The target is a phosphotyrosine protein phosphatase I domain-containing protein from Pucciniomycotina.

Target sequence: MAKLNVMIVCLGNICRSPLGGAVLAHLIKTRGLSADFDRIESCGTAGYHIGEEPDERSVAVCRKHGVPINSLAQQINPQHFHDFDWILASDKNNLKNLQRIQPPGSRAQVVLFGSFDDQQPIADPYYQRDGFEATYDQILRYCNAFLAHLGYGDAQANL

Starting minibinder: QRYRDLSPEERDRFLDAAADLYEQAVRQGNGAKADRYFDAQLRVLAGDEDDEDYEYLQRALRQ

This is the structural model for those sequences.
Amino acid sequence: MAKLNVMIVCLGNICRSPLGGAVLAHLIKTRGLSADFDRIESCGTAGYHIGEEPDERSVAVCRKHGVPINSLAQQINPQHFHDFDWILASDKNNLKNLQRIQPPGSRAQVVLFGSFDDQQPIADPYYQRDGFEATYDQILRYCNAFLAHLGYGDAQANL
Amino acid sequence: QRYRDLSPEERDRFLDAAADLYEQAVRQGNGAKADRYFDAQLRVLAGDEDDEDYEYLQRALRQ
Repeated sequence: MAKLNVMIVCLGNICRSPLGGAVLAHLIKTRGLSADFDRIESCGTAGYHIGEEPDERSVAVCRKHGVPINSLAQQINPQHFHDFDWILASDKNNLKNLQRIQPPGSRAQVVLFGSFDDQQPIADPYYQRDGFEATYDQILRYCNAFLAHLGYGDAQANL
Repeated sequence: QRYRDLSPEERDRFLDAAADLYEQAVRQGNGAKADRYFDAQLRVLAGDEDDEDYEYLQRALRQ
């Protein structure tokens, strides 16, 4: 089976989506799933921060939980829709805008990240001082739900 | 009229119409137009647009 490529998207690619990418990659590694995944990346719909490191608050919350985070901001481009199996939008505006620019015939499944769990958007914490732990917890929950959707759920799910 | 002068509803209608232009250019195999439409849409969506991006898409929509 071919390895899966997953892209997580937010507006600026410094707060939500780098956090999502880091958490997902960490779960894949620690659960021994690396054979089934190739590229776990994040990007933004905006180009404001291309080349920048993640927001220090995203770095801090990842560090607190022992999650490596090393990405640099990038912007979505047409090739991403051809190269990635899953493009996971952080909020409904991200989703709508990604759907507007998805090339017809591209293979990516473009969906809301929360669609695997509670169908809620991840609010942009950029202007919040204390929202990053809640954002981390939400993203962790969504990563787990996504992996379960792909069949990498808990062994006892069969009971 | 500039993109920033549009209401949120007017912006949504414009962006949906521009998405249709992009889709048509891709389906027609017009790579140059498809690339130009993608870049213009992305800059408008991000608020990075100059007047040329919005005006270019508007002119294309009127044709």

Every structure and binding outcome here comes from computation, not experiment.

In the D16G+L42F candidate, predicted recognition of the target is far poorer than in the parent, here the starting design. The parent's Asp16 forms a salt bridge with target Arg100, and its Leu42 rests against target Gln75 and Ile76. The candidate cannot be placed reliably; glycine removes the charge and may loosen the first helix, while phenylalanine may crowd its neighbours.

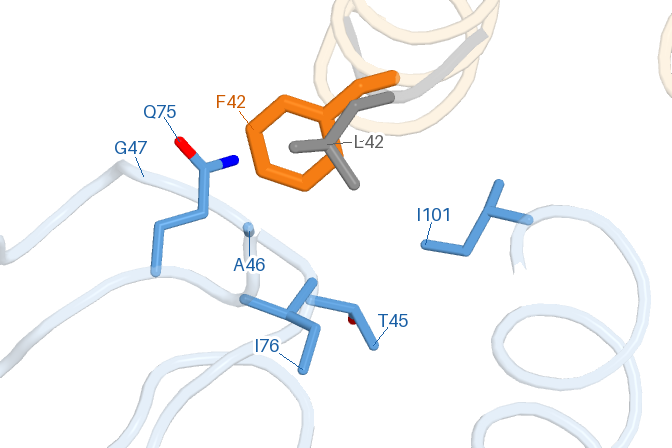
L42F laid onto the parent's pose near target Gln75 and Ile76, with the old side chain gray, the new orange and target residues blue. Throughout, dashed lines are the polar contacts of just the one model drawn; only those that persist from model to model count as bonds in the text.

With F38Y+A46R, the binder is expected to bind far less avidly, and no dependable complex emerges. Binder Phe38 normally meets target Asn77, Pro78 and Ile101, while binder Ala46 makes a backbone hydrogen bond to target Tyr48. An added hydroxyl or a long arginine could be hard to accommodate there.

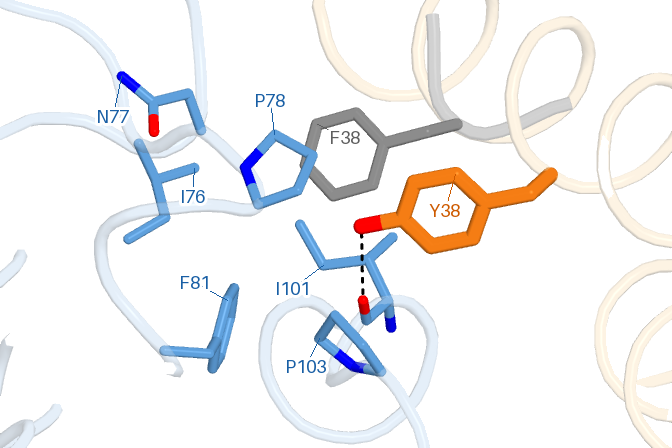
F38Y beside target Asn77, Pro78 and Ile101.

In predicted binding, F38W+L45Q makes the binder far inferior to the parent. Tryptophan additionally reaches target Ile76 and Phe81, and glutamine keeps leucine's contact with target Asn97. However, binder Tyr22 leaves target Ile101, and binder Val26 and Arg27 leave target Pro104, suggesting that the larger ring levers the first helix away.

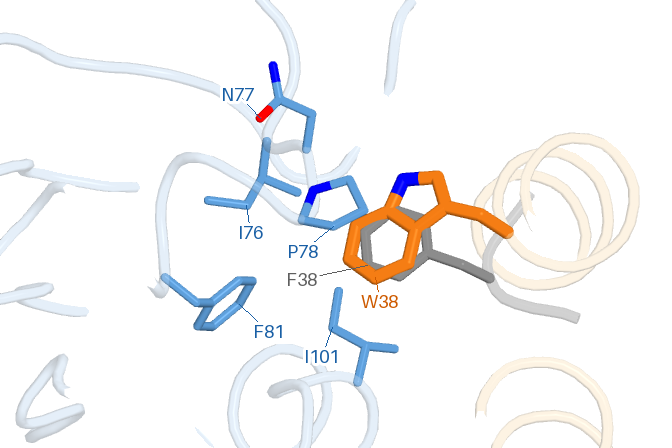
F38W among target Ile76, Pro78, Phe81 and Ile101.

In the V26R+F38I candidate, modelled recognition is much poorer than the parent's, with no trustworthy placement. A flexible cation replaces the valine against target Pro104, and a branched side chain replaces the ring against target Pro78; either could spoil nonpolar packing.

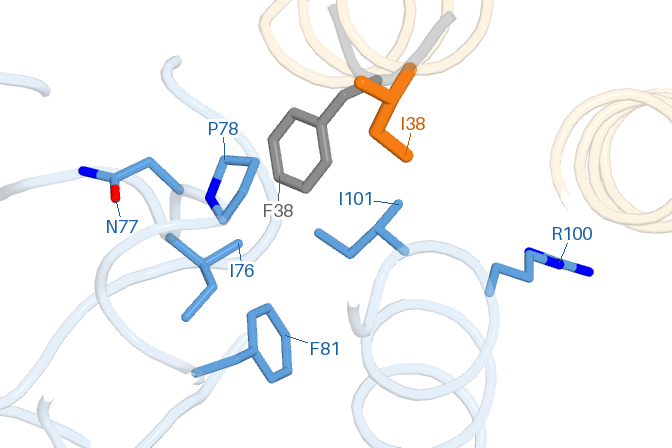
F38I near target Pro78, Phe81 and Ile101.

With L45F+D48E, the binder is predicted to bind more avidly, and this becomes the parent. Where leucine met only target Asn97, binder Phe45 also covers target Arg100 and Ile101. In the binder's loop, the longer Glu48 settles against target Tyr48, which aspartate merely grazed. Binder Phe38 also gains target Phe81, and binder Leu42 gains target Ile101, so the pair seems to seat the second helix more snugly.

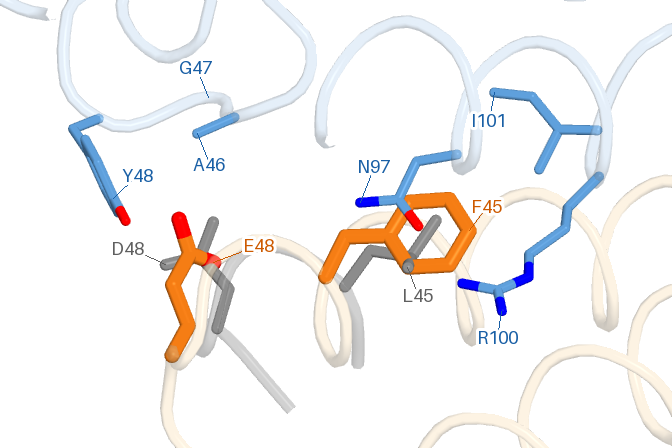
L45F+D48E with target Tyr48, Asn97, Arg100 and Ile101.

For computed binding, A19S+E23K makes the binder superior to the parent, and both replacements are carried forward. Serine retains alanine's contact with target Arg100 and adds a hydrogen bond to its backbone. Lysine retains glutamate's contact with target Pro104, leans on Arg100 and hydrogen-bonds to the target's Gln99 backbone. Binder Tyr22 and Glu48 also gain bonds to the backbones of target Ile101 and Gly47, respectively. Carbonyls left exposed at the end of the target's helix probably suit the new donors.

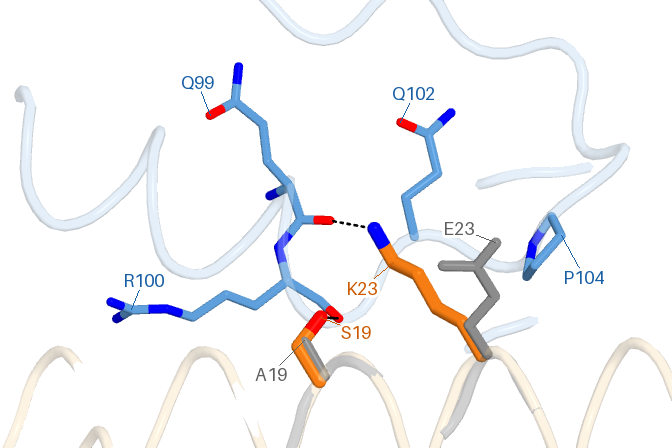
A19S+E23K beside target Gln99, Arg100 and Pro104.

In the Y22L+F38L candidate, predicted recognition falls far below the new parent's, and the binding geometry is uncertain. Both original rings touch target Ile101. Leucine stays hydrophobic, but it cannot supply tyrosine's hydrogen bond and may cover too little surface.

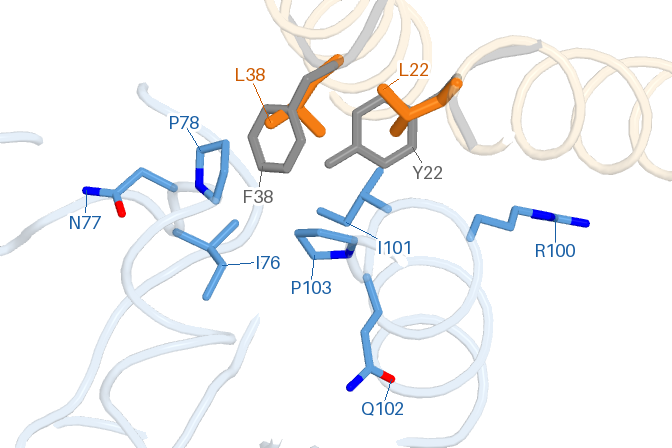
Y22L+F38L laid onto the parent's pose near target Pro78, Ile101 and Pro103.

With Q41M+A46G, the binder is expected to bind about as before, so the parent stays. Methionine meets target Ile101 as glutamine did. Glycine only brushes target Thr45, Ala46 and Tyr48, without alanine's backbone hydrogen bond, and binder Phe45 loses target Arg100. These contacts may be dispensable, or methionine may compensate.

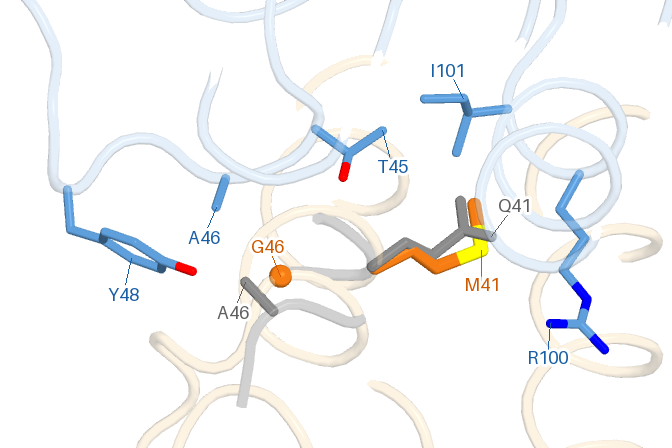
Q41M+A46G near target Ala46, Tyr48 and Ile101.

In modelled binding, Y22N+E48R leaves the binder far inferior to the parent. Asparagine keeps the hydrogen bond to target Ile101 but loses the ring's packing against Ile101 and Pro103, while arginine gives up glutamate's hold on target Gly47 and Tyr48. Binder Lys23 gains a bond to the target's Gln102 backbone but leaves target Arg100, which also loses its bond from binder Ser19. The hydrogen bond at binder position 22 may be insufficient without the ring.

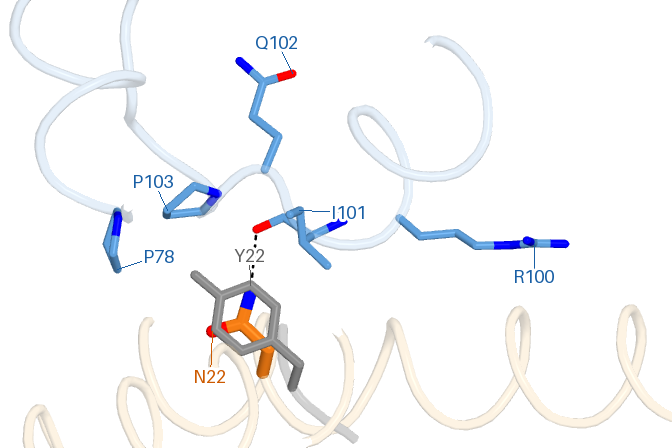
Y22N beside target Ile101, Gln102 and Pro103.

In the L42W+A46V candidate, computed recognition is far poorer than the parent's. Tryptophan trades target Gln75 for Asn77 and Pro78, and valine trades target Ala46 and Tyr48 for Gln75. Despite gains elsewhere, including a salt bridge from binder Asp16 to target Lys96, binder Tyr22 loses target Ile101 entirely. The added bulk apparently shifts the binder.

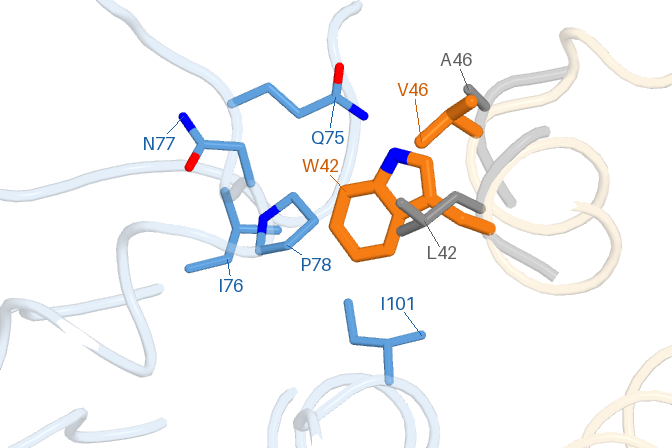
L42W+A46V near target Gln75, Pro78 and Ile101, with the parent laid onto the new pose.

With F38Y+F45Y, the binder is predicted to bind less avidly, and it docks differently. Both rings abandon the target's Ile101 patch: binder Tyr38 meets target Lys29 and Pro68, and binder Tyr45 meets target Arg63 and Gly66. Burying hydroxyls at the original site may be too costly.

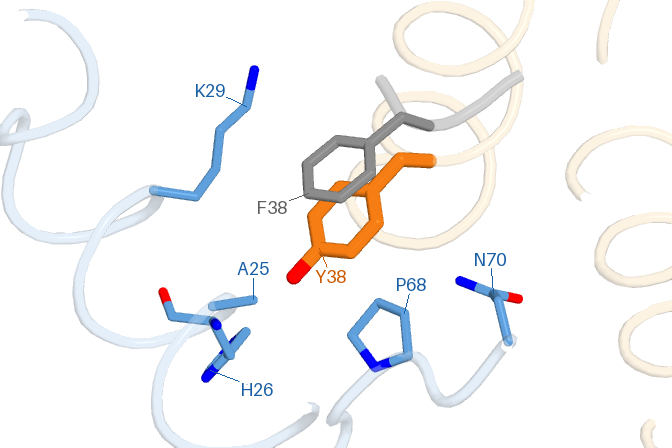
F38Y near target Lys29 and Pro68, with the parent laid onto the new pose.

In expected binding, L15Y+E48F makes the binder much inferior to the parent, with no convincing docked arrangement. Tyrosine may be too large where leucine lay against target Arg100, and phenylalanine cannot reproduce glutamate's hydrogen bond to target Gly47.

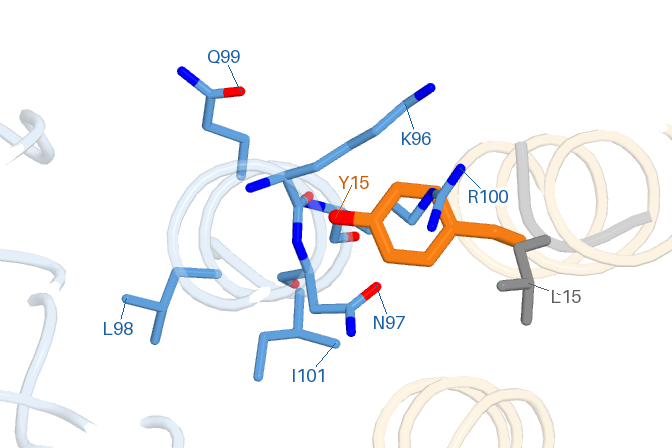
L15Y laid onto the parent's pose near target Lys96, Asn97 and Arg100.

In the Y22N+K23F candidate, predicted recognition is far weaker than the parent's. The complex is too uncertain to interpret, but the replacements remove the ring against target Ile101 and Pro103 and the amine that bonds to target Gln99.

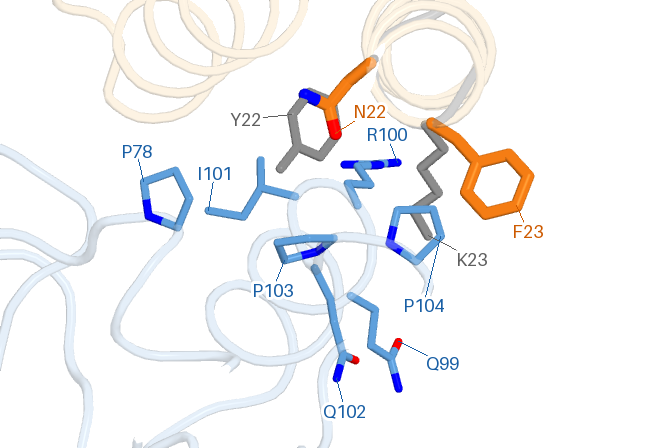
Y22N+K23F laid onto the parent's pose near target Gln99, Ile101 and Pro103.

With K23R+F38K, the binder is expected to bind much less avidly and finds no reliable placement. Arginine could in principle still donate to the target's Gln99 backbone, so suspicion falls on putting lysine's charge beside target Pro78, Phe81 and Ile101, though neither replacement is tested alone.

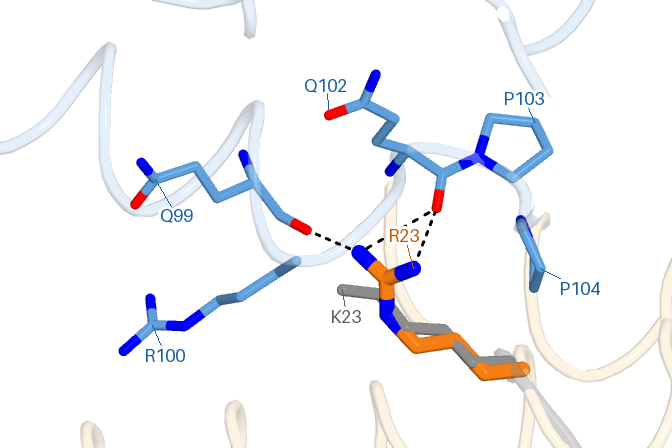
K23R beside target Gln99, Arg100 and Pro104.

For predicted binding, L42E+F45Y renders the binder far inferior to the parent. Glutamate hydrogen-bonds to target Asn97 but loses Gln75 and Ile76; tyrosine bonds to the target's Asn93 backbone but loses Arg100 and Ile101. Here new polar bonds seem a poor exchange for nonpolar packing.

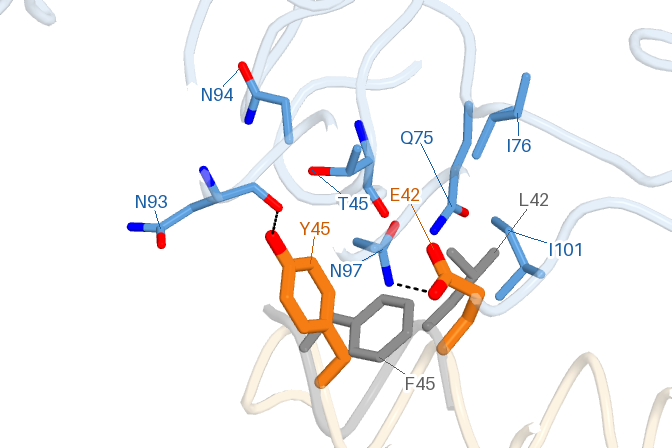
L42E+F45Y with target Ile76, Asn93, Asn97 and Ile101.

In the Y22W+Q41W candidate, modelled recognition is much worse than the parent's, and the binder's position is unresolved. Both original side chains touch target Ile101, where there may be no room for bulky indoles, and tyrosine's bonding hydroxyl is gone.

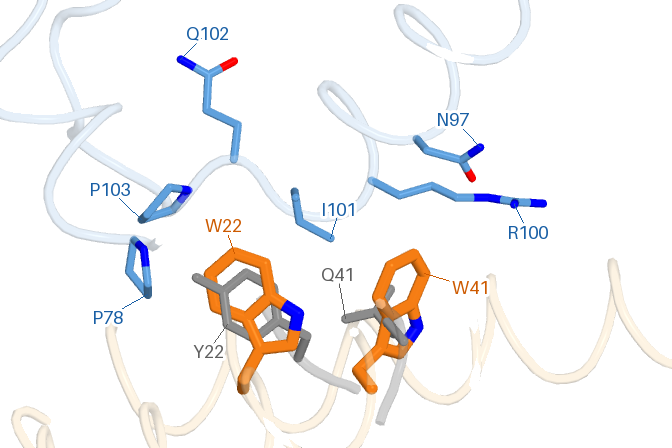
Y22W+Q41W around target Arg100, Ile101 and Pro103.

With D16E+F38I, the binder is computed to bind far less avidly. Glutamate preserves the salt bridge to target Arg100, whereas isoleucine keeps target Pro78 and Ile101 but loses Asn77 and Phe81. Target Ile101 also loses its hydrogen bond from binder Tyr22 and its contact with binder Gln41, and binder Leu42 leaves target Gln75. The missing ring is the likelier cause, consistent with the earlier F38I candidate.

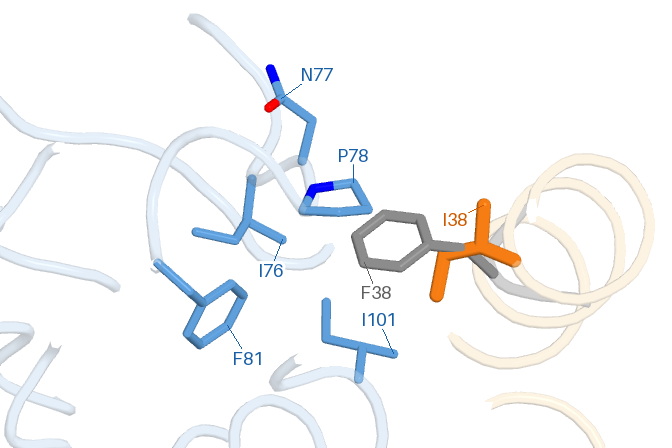
F38I among target Asn77, Pro78, Phe81 and Ile101.

The best design carries A19S+E23K+L45F+D48E, has a confidently modelled interface and is predicted to bind far better than the start.

Final sequence: QRYRDLSPEERDRFLDAASDLYKQAVRQGNGAKADRYFDAQLRVFAGEEDDEDYEYLQRALRQ

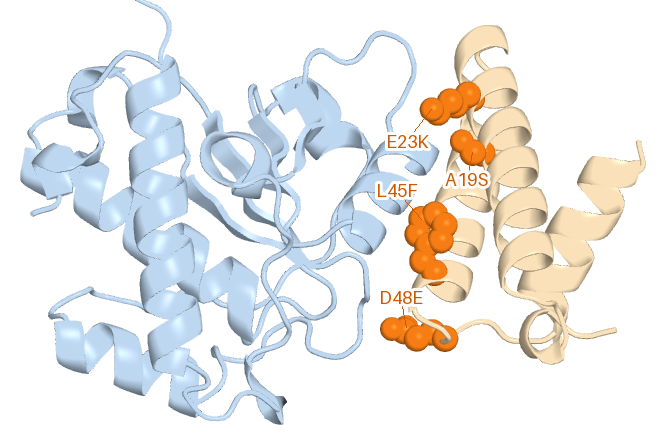
The final complex, with the target pale blue, the binder pale orange and the A19S+E23K+L45F+D48E side chains as orange spheres.

The predictions favor a closely fitted, largely nonpolar collar around target Ile101, built from binder Tyr22, Phe38, Leu42 and Phe45. Tyrosine suits position 22, where its hydroxyl reaches the target backbone, while plain phenylalanine suits 38 and 45. Every candidate that replaces Tyr22, Phe38 or Leu42 fares worse, although paired replacements leave individual contributions uncertain.

Around this core, they favor donors at binder positions 19 and 23 for the backbone of target Arg100 and Gln99, and glutamate at 48 for target Gly47 and Tyr48. The binder also retains acids at 12 and 16 facing the target's Lys96 and Arg100 patch, Leu15 against target Arg100, and Val26 and Arg27 against target Pro104. Binder position 46 seems best kept small, and methionine at 41 is tolerated alongside glycine at 46. The predictions disfavor tryptophan or charge in the core, and giving up ring packing even when hydrogen bonds are kept or gained.